The target is a DUF4277 domain-containing protein from Cyanophyceae.

Target sequence, possibly a single domain of the protein: MAHLPQQIISERIDDVVLLLEVMKKMGLPEILNQYLPRHWKQEGLDWGWVACIWLSYIISQGDHRKVRVREWVEQRHYTIEQVCGIKIRETDFTDDRLGILLKRLSKPETWK

Starting nanobody, numbered sequentially rather than by an antibody scheme: QVQLQESGGGLVQPGGSLRLSCAASGSTDSILLIGWYRQVPGKERELVATILPNGITYFADSARGRFTISRGNAKNTVYLQMNNLKPEDTAVYYCWSASIYDGLSATWGQGTQVTVSS

Structure prediction before any mutation:
């Protein structure tokens, strides 16, 4: 019987934990939700959290491509949920969901 | 479209102080977060400090109580005041910024070396 040492697991995700903790403590997801309300029929993660988690990916990895963020989140699914106190669904970081977010972020009216 | 220029690094003795500056230019109105990373050769980057537009700040445990982060008068410059420096603070310090107004993006500067040695 063998299992990974707790130190190794923590070391692989320390940047993510730190960034997400910072964003949570600053109230950033809640601020962004005010500008990015969910449609009443939409299920899944609030847009503020999708944005913050995606931004943490960009900062941590230096990679802006949305095609890699879904895989990155899957590898850290449990840790992100525990740090943020949220539930991540399989569909929260699909290409379609990420594309919708980018489109909304790019419109000036979003920020009025 | 944001460019970052760090300055203020150098050689200092243990217990000393340095003030790092990060000057932002370009689409600076789009900056949501700005802060500092550091990287020790052979190790992964470590978040040191960050500041929100509303003034809320965060510090890594290794920096808490010794470092402060602040903005200049024009809000396009961010300072990292480092006091009571230790040899383990030796690293390349990078300013970074993140924006979401024109899409999700992050930018890093070229880095400034801080060396703490007797």
């Amino acid at each position: 019987m063998a299992h990974l040492p707790q130190q190794i697991i923590s070391e692989r995700i320390d940047d993510v934990v730190l960034l997400l903790e910072v964003m949570k403590k600053m109230g950033l997801p809640e601020i962004l939700n005010q500008y990015l309300p969910r449609h009443w029929k939409q299920e899944g993660l609030d847009w503020g959290w999708v944005a913050c988690i995606w931004l943490s990916y960009i900062i941590s990895q230096g990679d802006h491509r949305k095609v890699r963020v879904r895989e990155w989140v899957e590898q850290r699914h449990y840790t992100i949920e525990q740090v943020c106190g949220i539930k991540i669904r399989e569909t929260d970081f699909t290409d379609d969901r990420l594309g919708i977010l980018l489109k909304r972020l790019s419109k000036p009216e979003t920020w009025k | 479209q944001v460019q970052l220029q760090e300055s203020g690094g150098g050689l200092v003795q243990p217990g000393g102080s340095l003030r790092l500056s990060c000057a932002a230019s370009g689409s600076t109105d789009s900056i949501l977060l700005i802060g500092w990373y550091r990287q020790v050769p052979g190790k992964e980057r470590e978040l040191v400090a960050t500041i929100l537009p509303n003034g809320i700040t965060y510090f890594a445990d290794s920096a808490r109580g010794r470092f402060t982060i602040s903005r200049g008068n024009a809000k396009n410059t961010v300072y990292l005041q480092m006091n009571n420096l230790k040899p383990e603070d030796t690293a390349v310090y990078y300013c970074w910024s993140a924006s979401i107004y024109d899409g999700l993006s992050a930018t890093w500067g070229q880095g400034t070396q801080v060396t703490v040695s007797s």

All structures and outcomes here come from a structure prediction model rather than from measurement, and real binding may differ.

Round 1 makes three mutations in the binder's CDR3, A98→L, I100→L and G103→S, and the set is predicted to be harmful. In the starting design, A98 rests against target L55, I100 lies among target L32, L105 and W111, and G103 only grazes target L102 and L105. The variant cannot be placed with confidence, so its contacts are unknown. Leucine may be too large for the alanine's site, or the wrong shape for the isoleucine's, but the effects cannot be separated.

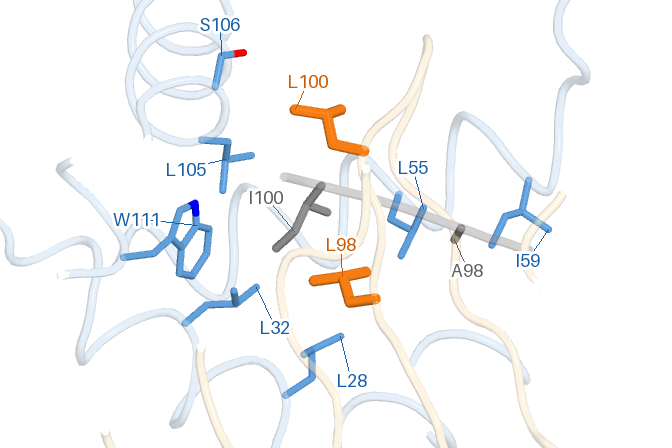
Binder I100→L and A98→L near target L32, L55, L105 and W111, with old side chains in gray, new ones in orange and target residues in blue. Throughout, dashed lines are the polar contacts of just the one model drawn; the text goes by what most predictions agree on, which may be fewer bonds.

Round 2 pairs I56→F in CDR2 with S99→Y in CDR3, and computed binding goes down. In the incumbent, still the starting design, I56 leans on target M26 and S99 just reaches target L55. No reliable pose emerges for the variant. An aromatic ring can sit well against methionine, whereas a tyrosine in place of a small serine may need more room than the loop offers, though neither mutation is tested alone.

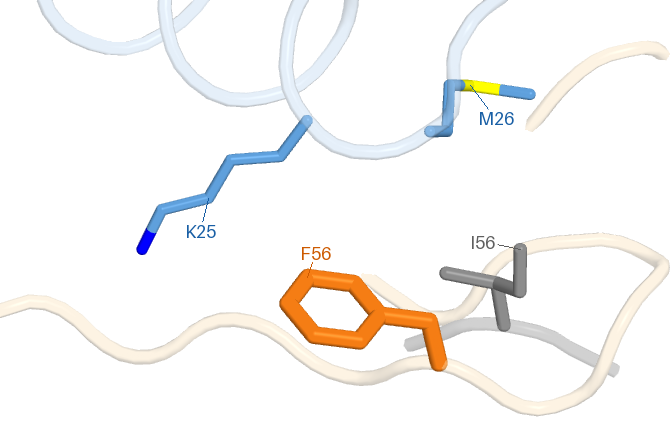
Binder I56→F beside target K25 and M26.

In round 3, A106→Q alone is predicted to be harmful. This CDR3 alanine lightly touches target I58 and I59, and with glutamine the binding arrangement becomes uncertain. A plausible reading is that the longer side chain crowds the isoleucines, which also offer its amide no hydrogen-bonding partner.

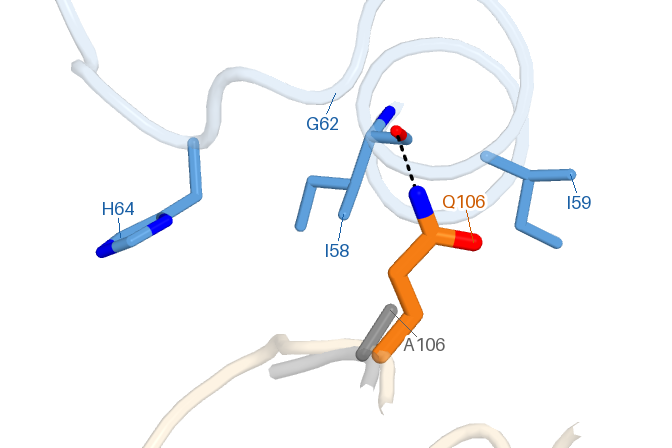
Binder A106→Q near target I58, I59, G62 and H64.

Round 4 introduces methionine twice, as I56→M and A98→M, and computed binding goes down. The original residues meet target M26 and L55 respectively; their replacements have no dependable placement. Methionine is nonpolar and flexible, but much longer than alanine. Both enlargements of binder A98 have now fared poorly, which suggests limited space beside L55, although each came with other mutations.

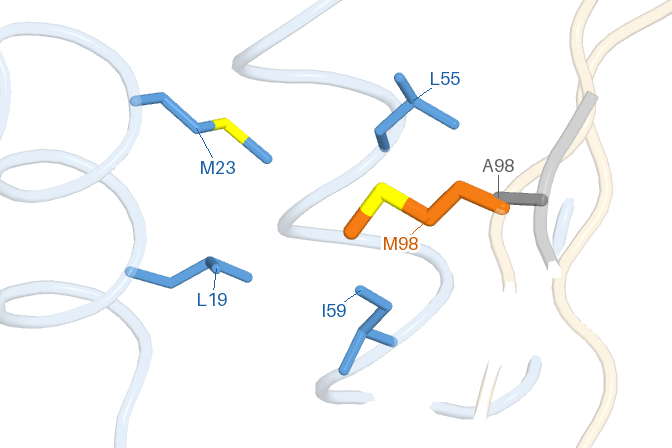
Binder A98→M among target L19, M23, L55 and I59.

Round 5 combines T57→N, L104→K and A106→Y, with a predicted harmful effect. In the incumbent, binder L104 nestles against target W54, I58 and L105, while T57 in CDR2 skims target M26 and A106 skims target I58 and I59. The model settles on no convincing complex for the variant. Burying a charged lysine among nonpolar side chains would be costly, and tyrosine at 106 may add crowding.

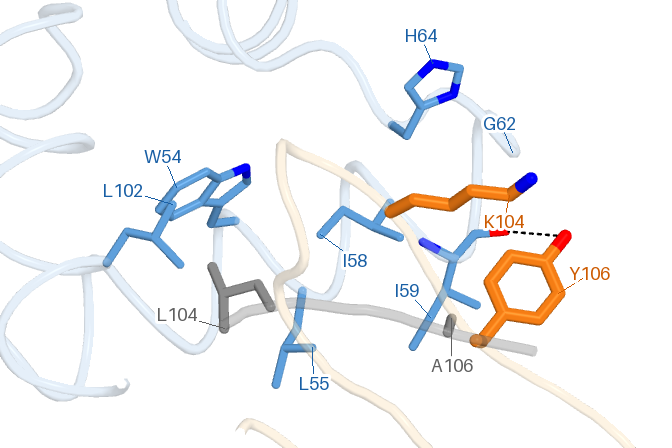
Binder A106→Y and L104→K near target W54, L55, I58 and I59.

With I56→V, Y101→N and S105→K in round 6, computed binding goes down. Before the mutations, binder I56 covers target M26, Y101 lies against target W111, and S105 brushes target L55 and I58. Afterward the pose is in doubt. Asparagine cannot supply the broad face that tyrosine presents to tryptophan, and lysine brings a charge toward nonpolar residues, so either could contribute.

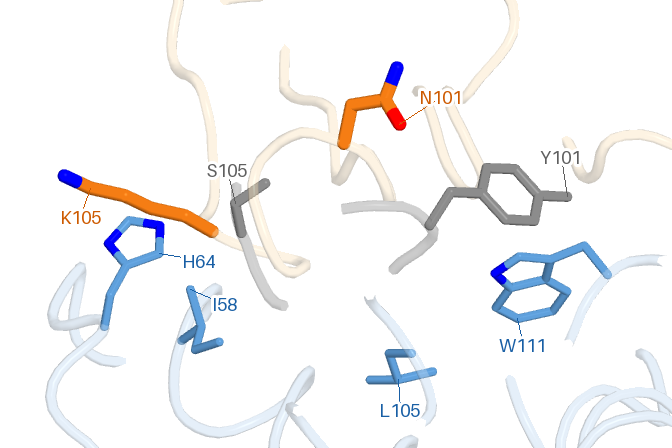
Binder Y101→N and S105→K, laid onto the earlier design's pose, near target I58, H64, L105 and W111.

Round 7 tries L104→F with S105→T, and the pair is predicted to be harmful. Both are conservative mutations, yet no trustworthy pose remains. Binder L104 ordinarily fits against target W54, I58 and L105, with S105 at the edge of target L55 and I58. Since phenylalanine is also hydrophobic, the difficulty may be shape: a rigid ring where leucine fitted, or threonine's extra branch next door.

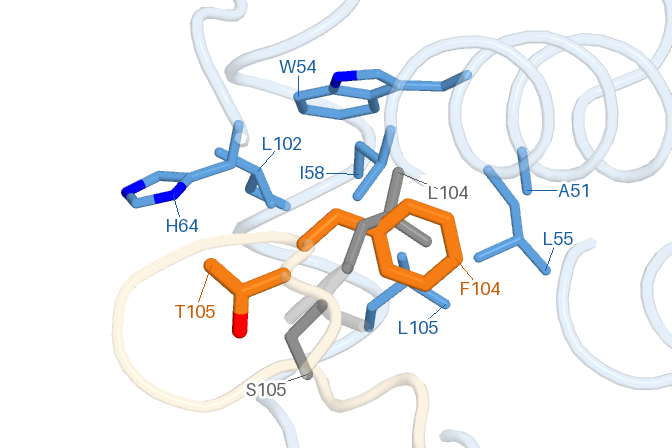
Binder L104→F and S105→T near target W54, L55, I58 and L105.

Round 8 makes L32→R in CDR1 and T57→S in CDR2, and computed binding goes down. The binder's L32 meets target L28, whereas T57 has only a glancing contact with target M26. The variant's position on the target is unresolved. Exchanging a leucine pairing for a charged group seems the likelier cause, though that is an inference.

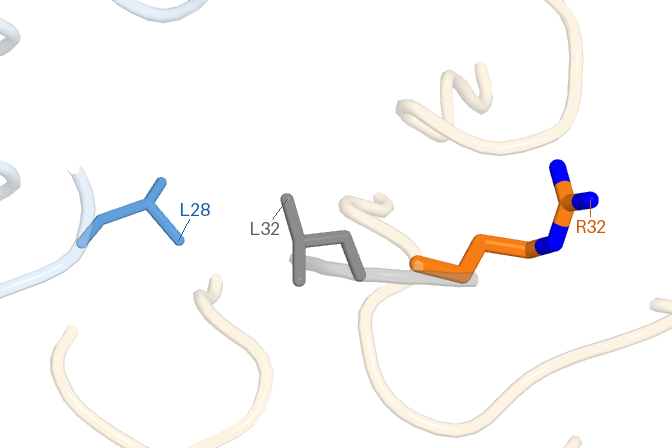
Binder L32→R beside target L28.

Round 9 changes two CDR2 residues, T50→L and L52→S, and is predicted to be helpful. Both originally bear on target M26. Now L50 rests on target V22, while the smaller S52 still reaches M26. Contacts also appear elsewhere, between binder L33 and target M23, binder Y37 and target D15, and binder L47 and target L19. Moving nonpolar bulk from 52 to 50 may let this face of the nanobody settle more closely along the target helix. The pair shares the credit, and the variant becomes the incumbent.

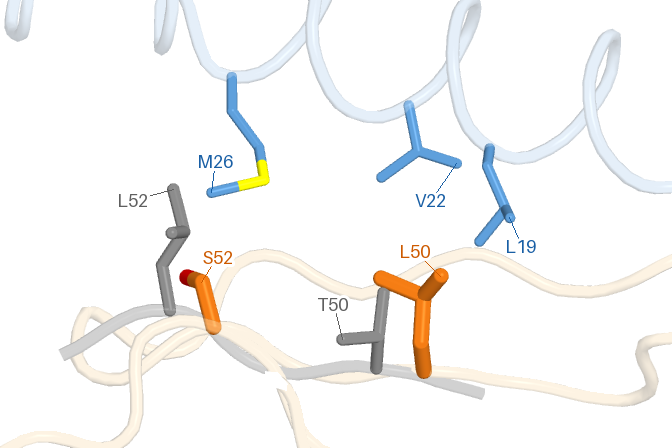
Binder T50→L and L52→S against target L19, V22 and M26.

In round 10, L33→F and I56→F together are predicted to be harmless, but bring no gain. In CDR1, F33 keeps the leucine's contacts with target M23 and M26 and extends to L28. Binder F56 keeps M26 and adds K25. Both sites apparently have room for a ring, but touching more residues does not improve the prediction, and the incumbent stays. The tolerance of F56 here casts more suspicion on S99→Y in round 2, though the background differs.

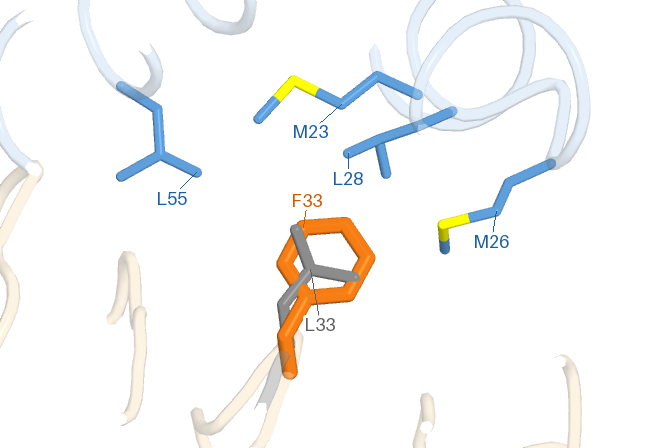
Binder L33→F near target M23, M26, L28 and L55.

Round 11 makes the single mutation L50→D, and computed binding goes down sharply. The leucine's contact with target V22 gives way to a complex that cannot be modelled with confidence. A carboxylate facing valine would give up water without gaining a partner, which probably explains why aspartate does so badly where both threonine and leucine allow a pose.

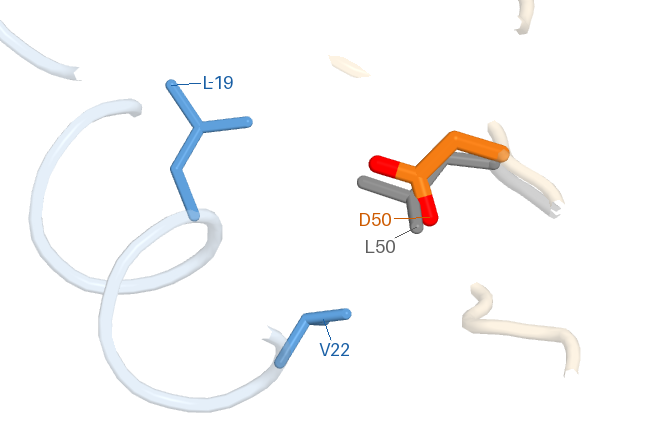
Binder L50→D, laid onto the earlier design's pose, beside target L19 and V22.

Round 12 makes D102→L in CDR3, and computed binding goes up. The aspartate only brushes target L105 and S106, whereas the leucine lies against target W111. Binder L32 also gains target M26 and binder I100 gains target A51, while binder A106 loosens from target I59. The benefit could come from the new nonpolar contact or simply from removing a charge at the rim of a hydrophobic patch. L102 is carried forward.

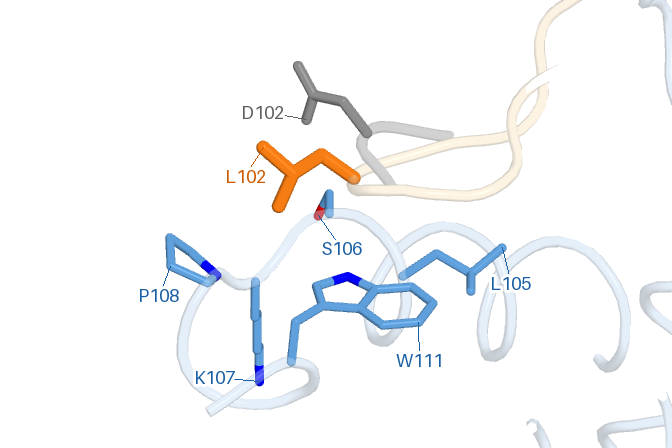
Binder D102→L near target L105, S106, P108 and W111.

Round 13 tests I56→P with L102→G and is predicted to be harmless, leaving the incumbent in place. Proline loses the steady contact that I56 had with target M26, although binder P53 now meets that residue. Glycine merely grazes target L105, S106 and W111. Binder L33, Y37 and Y58 also slip away from target M23, I59 and L18 respectively. That so little changes overall suggests that position 56 is permissive, and that round 12 owed more to losing aspartate than to leucine's contact with W111.

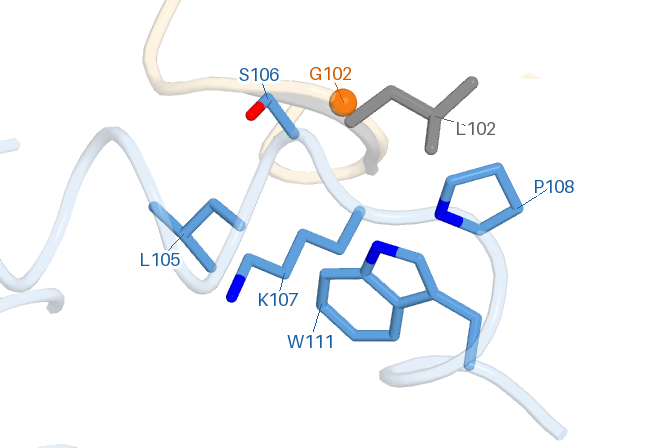
Binder L102→G near target L105, S106, P108 and W111.

Round 14 brings I100→V and A106→I, predicted to be strongly harmful. Binder I100 spans target L32, A51 and L105; the shorter valine keeps L105 and meets W111 but no longer reaches L32 or A51. Binder I106 presses on target I58 and I59, which alanine only skimmed. Farther away, binder E44 loses a salt bridge to target R12, binder L32 leaves target M26, and binder L47 leaves target L19. Underfilling one site while overfilling another may shift the whole nanobody, in keeping with the earlier results for large residues at 106.

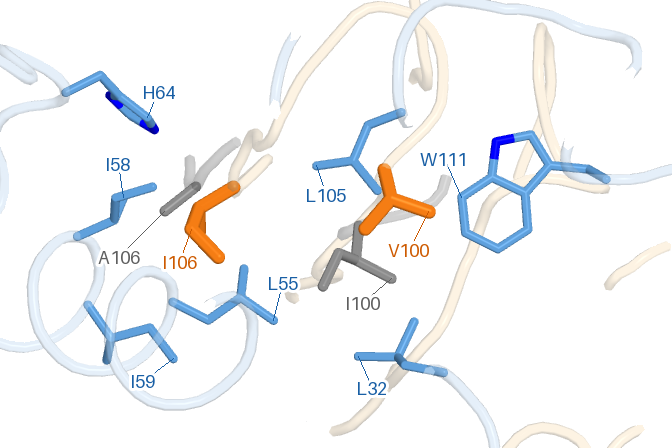
Binder I100→V and A106→I near target L32, I58, I59, L105 and W111.

In round 15, Y58→F in CDR2 is predicted to be harmless, and the incumbent is retained. The tyrosine lies across target L18, E21, V22 and K25, with hydrogen bonds to E21 and K25. Phenylalanine gives up those bonds and the E21 contact but still covers L18, V22 and K25. The ring therefore seems to matter more than the hydroxyl, perhaps because water can satisfy these charged residues equally well.

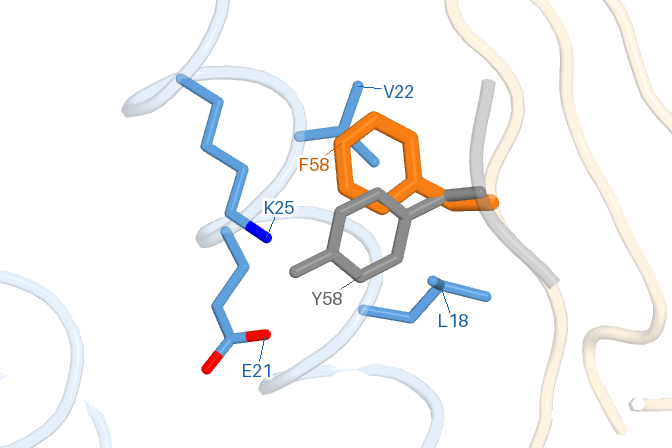
Binder Y58→F beside target L18, E21, V22 and K25.

Round 16 combines I56→K, W96→L and G103→S, and computed binding goes up. Binder K56 still lies on target M26, presumably through its hydrocarbon stem. In CDR3, L96 keeps the tryptophan's contact with target I59 but not L19, and S103 touches target L105 as faintly as glycine did. Binder L32 trades target M26 for target L32, binder L33 gains target L28, and binder I100 regains target W111. Meanwhile binder L47 and L50 draw back from target L19 and V22. A smaller residue at 96 may allow this reseating, but no single mutation can be credited. All three enter the incumbent.

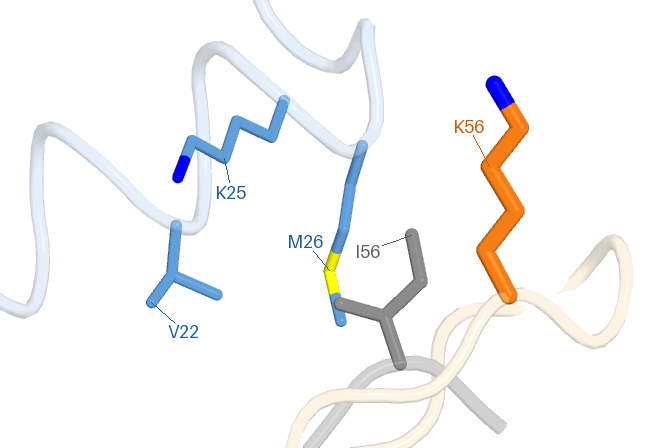
Binder I56→K near target V22, K25 and M26.

Round 17 makes I51→T and L96→N, and computed binding goes down steeply. Binder I51, in CDR2, hardly meets target M26, while L96 rests on target I59; the variant has no credible pose. Asparagine is close to leucine in size but polar, and so may be a poor partner for isoleucine. Position 51 usually points into the nanobody's own core, so threonine could also unsettle the loop.

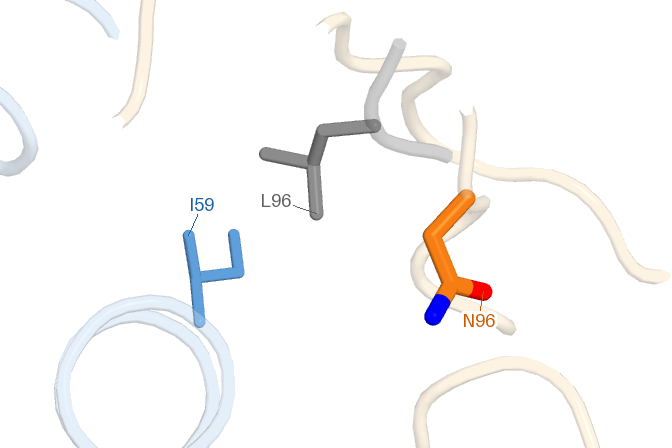
Binder L96→N beside target I59.

Round 18 pairs L102→P with the reversion S103→G, and is predicted to be helpful. In the incumbent, binder L102 sits against target S106 and forms a backbone-to-backbone hydrogen bond with target L105. Proline keeps the S106 contact, and the backbone bond moves to S106. Position 103 still only grazes target L105. Binder Y101 gains target S106, while binder L104 loses target L55. A rigid proline followed by a flexible glycine is a common feature of turns, and may shape CDR3 to suit the end of this helix. Both mutations are kept.

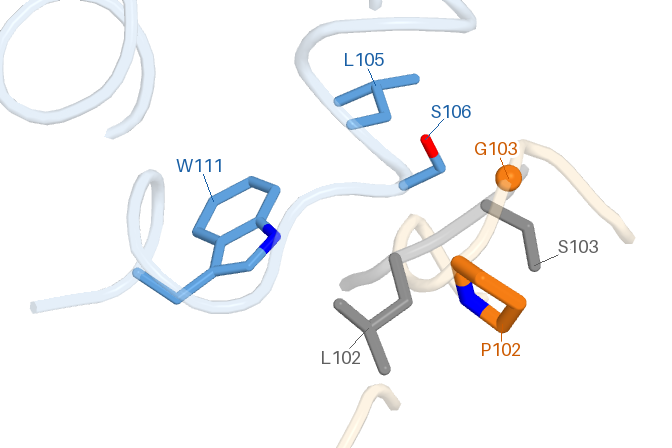
Binder L102→P and S103→G near target L105, S106 and W111.

Round 19 makes L50→F, Y101→M and L104→Y, a combination predicted to be severely harmful. Binder F50 bears on target L19, where leucine lightly touched L19, V22 and M26. Binder M101 keeps target S106 but exchanges W111 for L105, and Y104 adds target I58 to the leucine's W54 and L105. Binder A98 and A106 gain target I59 and I58 respectively, yet P102 loses both its contact and its backbone bond with target S106. The larger rings may displace the loop, or the lost aromatic pairing with W111 may be the cost. The incumbent stands.

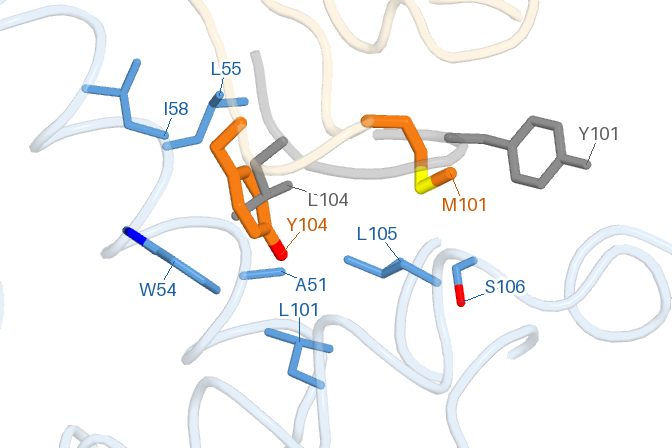
Binder L104→Y and Y101→M near target W54, I58, L105 and S106.

The best design overall is the one from round 18, carrying T50→L, L52→S, I56→K, W96→L and D102→P. Its predicted binding is far better than that of the start, and its interface is modelled with confidence.

Final nanobody: QVQLQESGGGLVQPGGSLRLSCAASGSTDSILLIGWYRQVPGKERELVALISPNGKTYFADSARGRFTISRGNAKNTVYLQMNNLKPEDTAVYYCLSASIYPGLSATWGQGTQVTVSS

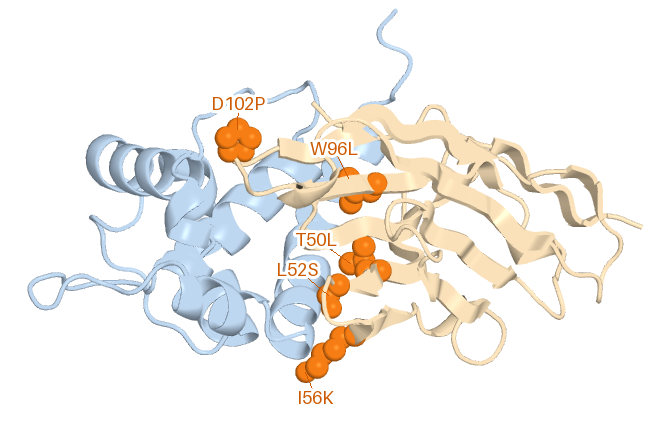
The whole final complex, with the target in pale blue, the binder in pale orange and side chains that differ from the start as orange spheres.

The predictions favor a largely nonpolar binder surface, closely sized to the target's helices. CDR3 carries much of it: leucine at 96 against target I59, alanine at 98 against L55, isoleucine at 100 against L32 and W111, tyrosine at 101 against S106 and W111, and leucine at 104 against W54 and L105. Proline and glycine at binder 102 and 103 accompany a backbone bond to target S106, and a small alanine at 106 joins framework W108 at target I59.

Outside that loop, the predictions favor binder leucines at 32 and 33 over the target's M23, M26, L28 and L32 patch, with phenylalanine also tolerated at 33. They favor framework L47 on target L18, leucine at binder 50 paired with serine at 52, and an aromatic ring at 58 over target L18 and V22. Binder position 56 accepts varied side chains.

The clearest things to avoid, each tested alone, are aspartate at binder 50 or 102 and glutamine at 106. Combined mutations also argue against enlarging 98 or 106, shortening 100, removing the ring at 101, placing a ring or a charge at 104, and putting polar groups at 32 or 96. In these models, additional contacts count for less than side chains that fit without displacing the rest of the binder.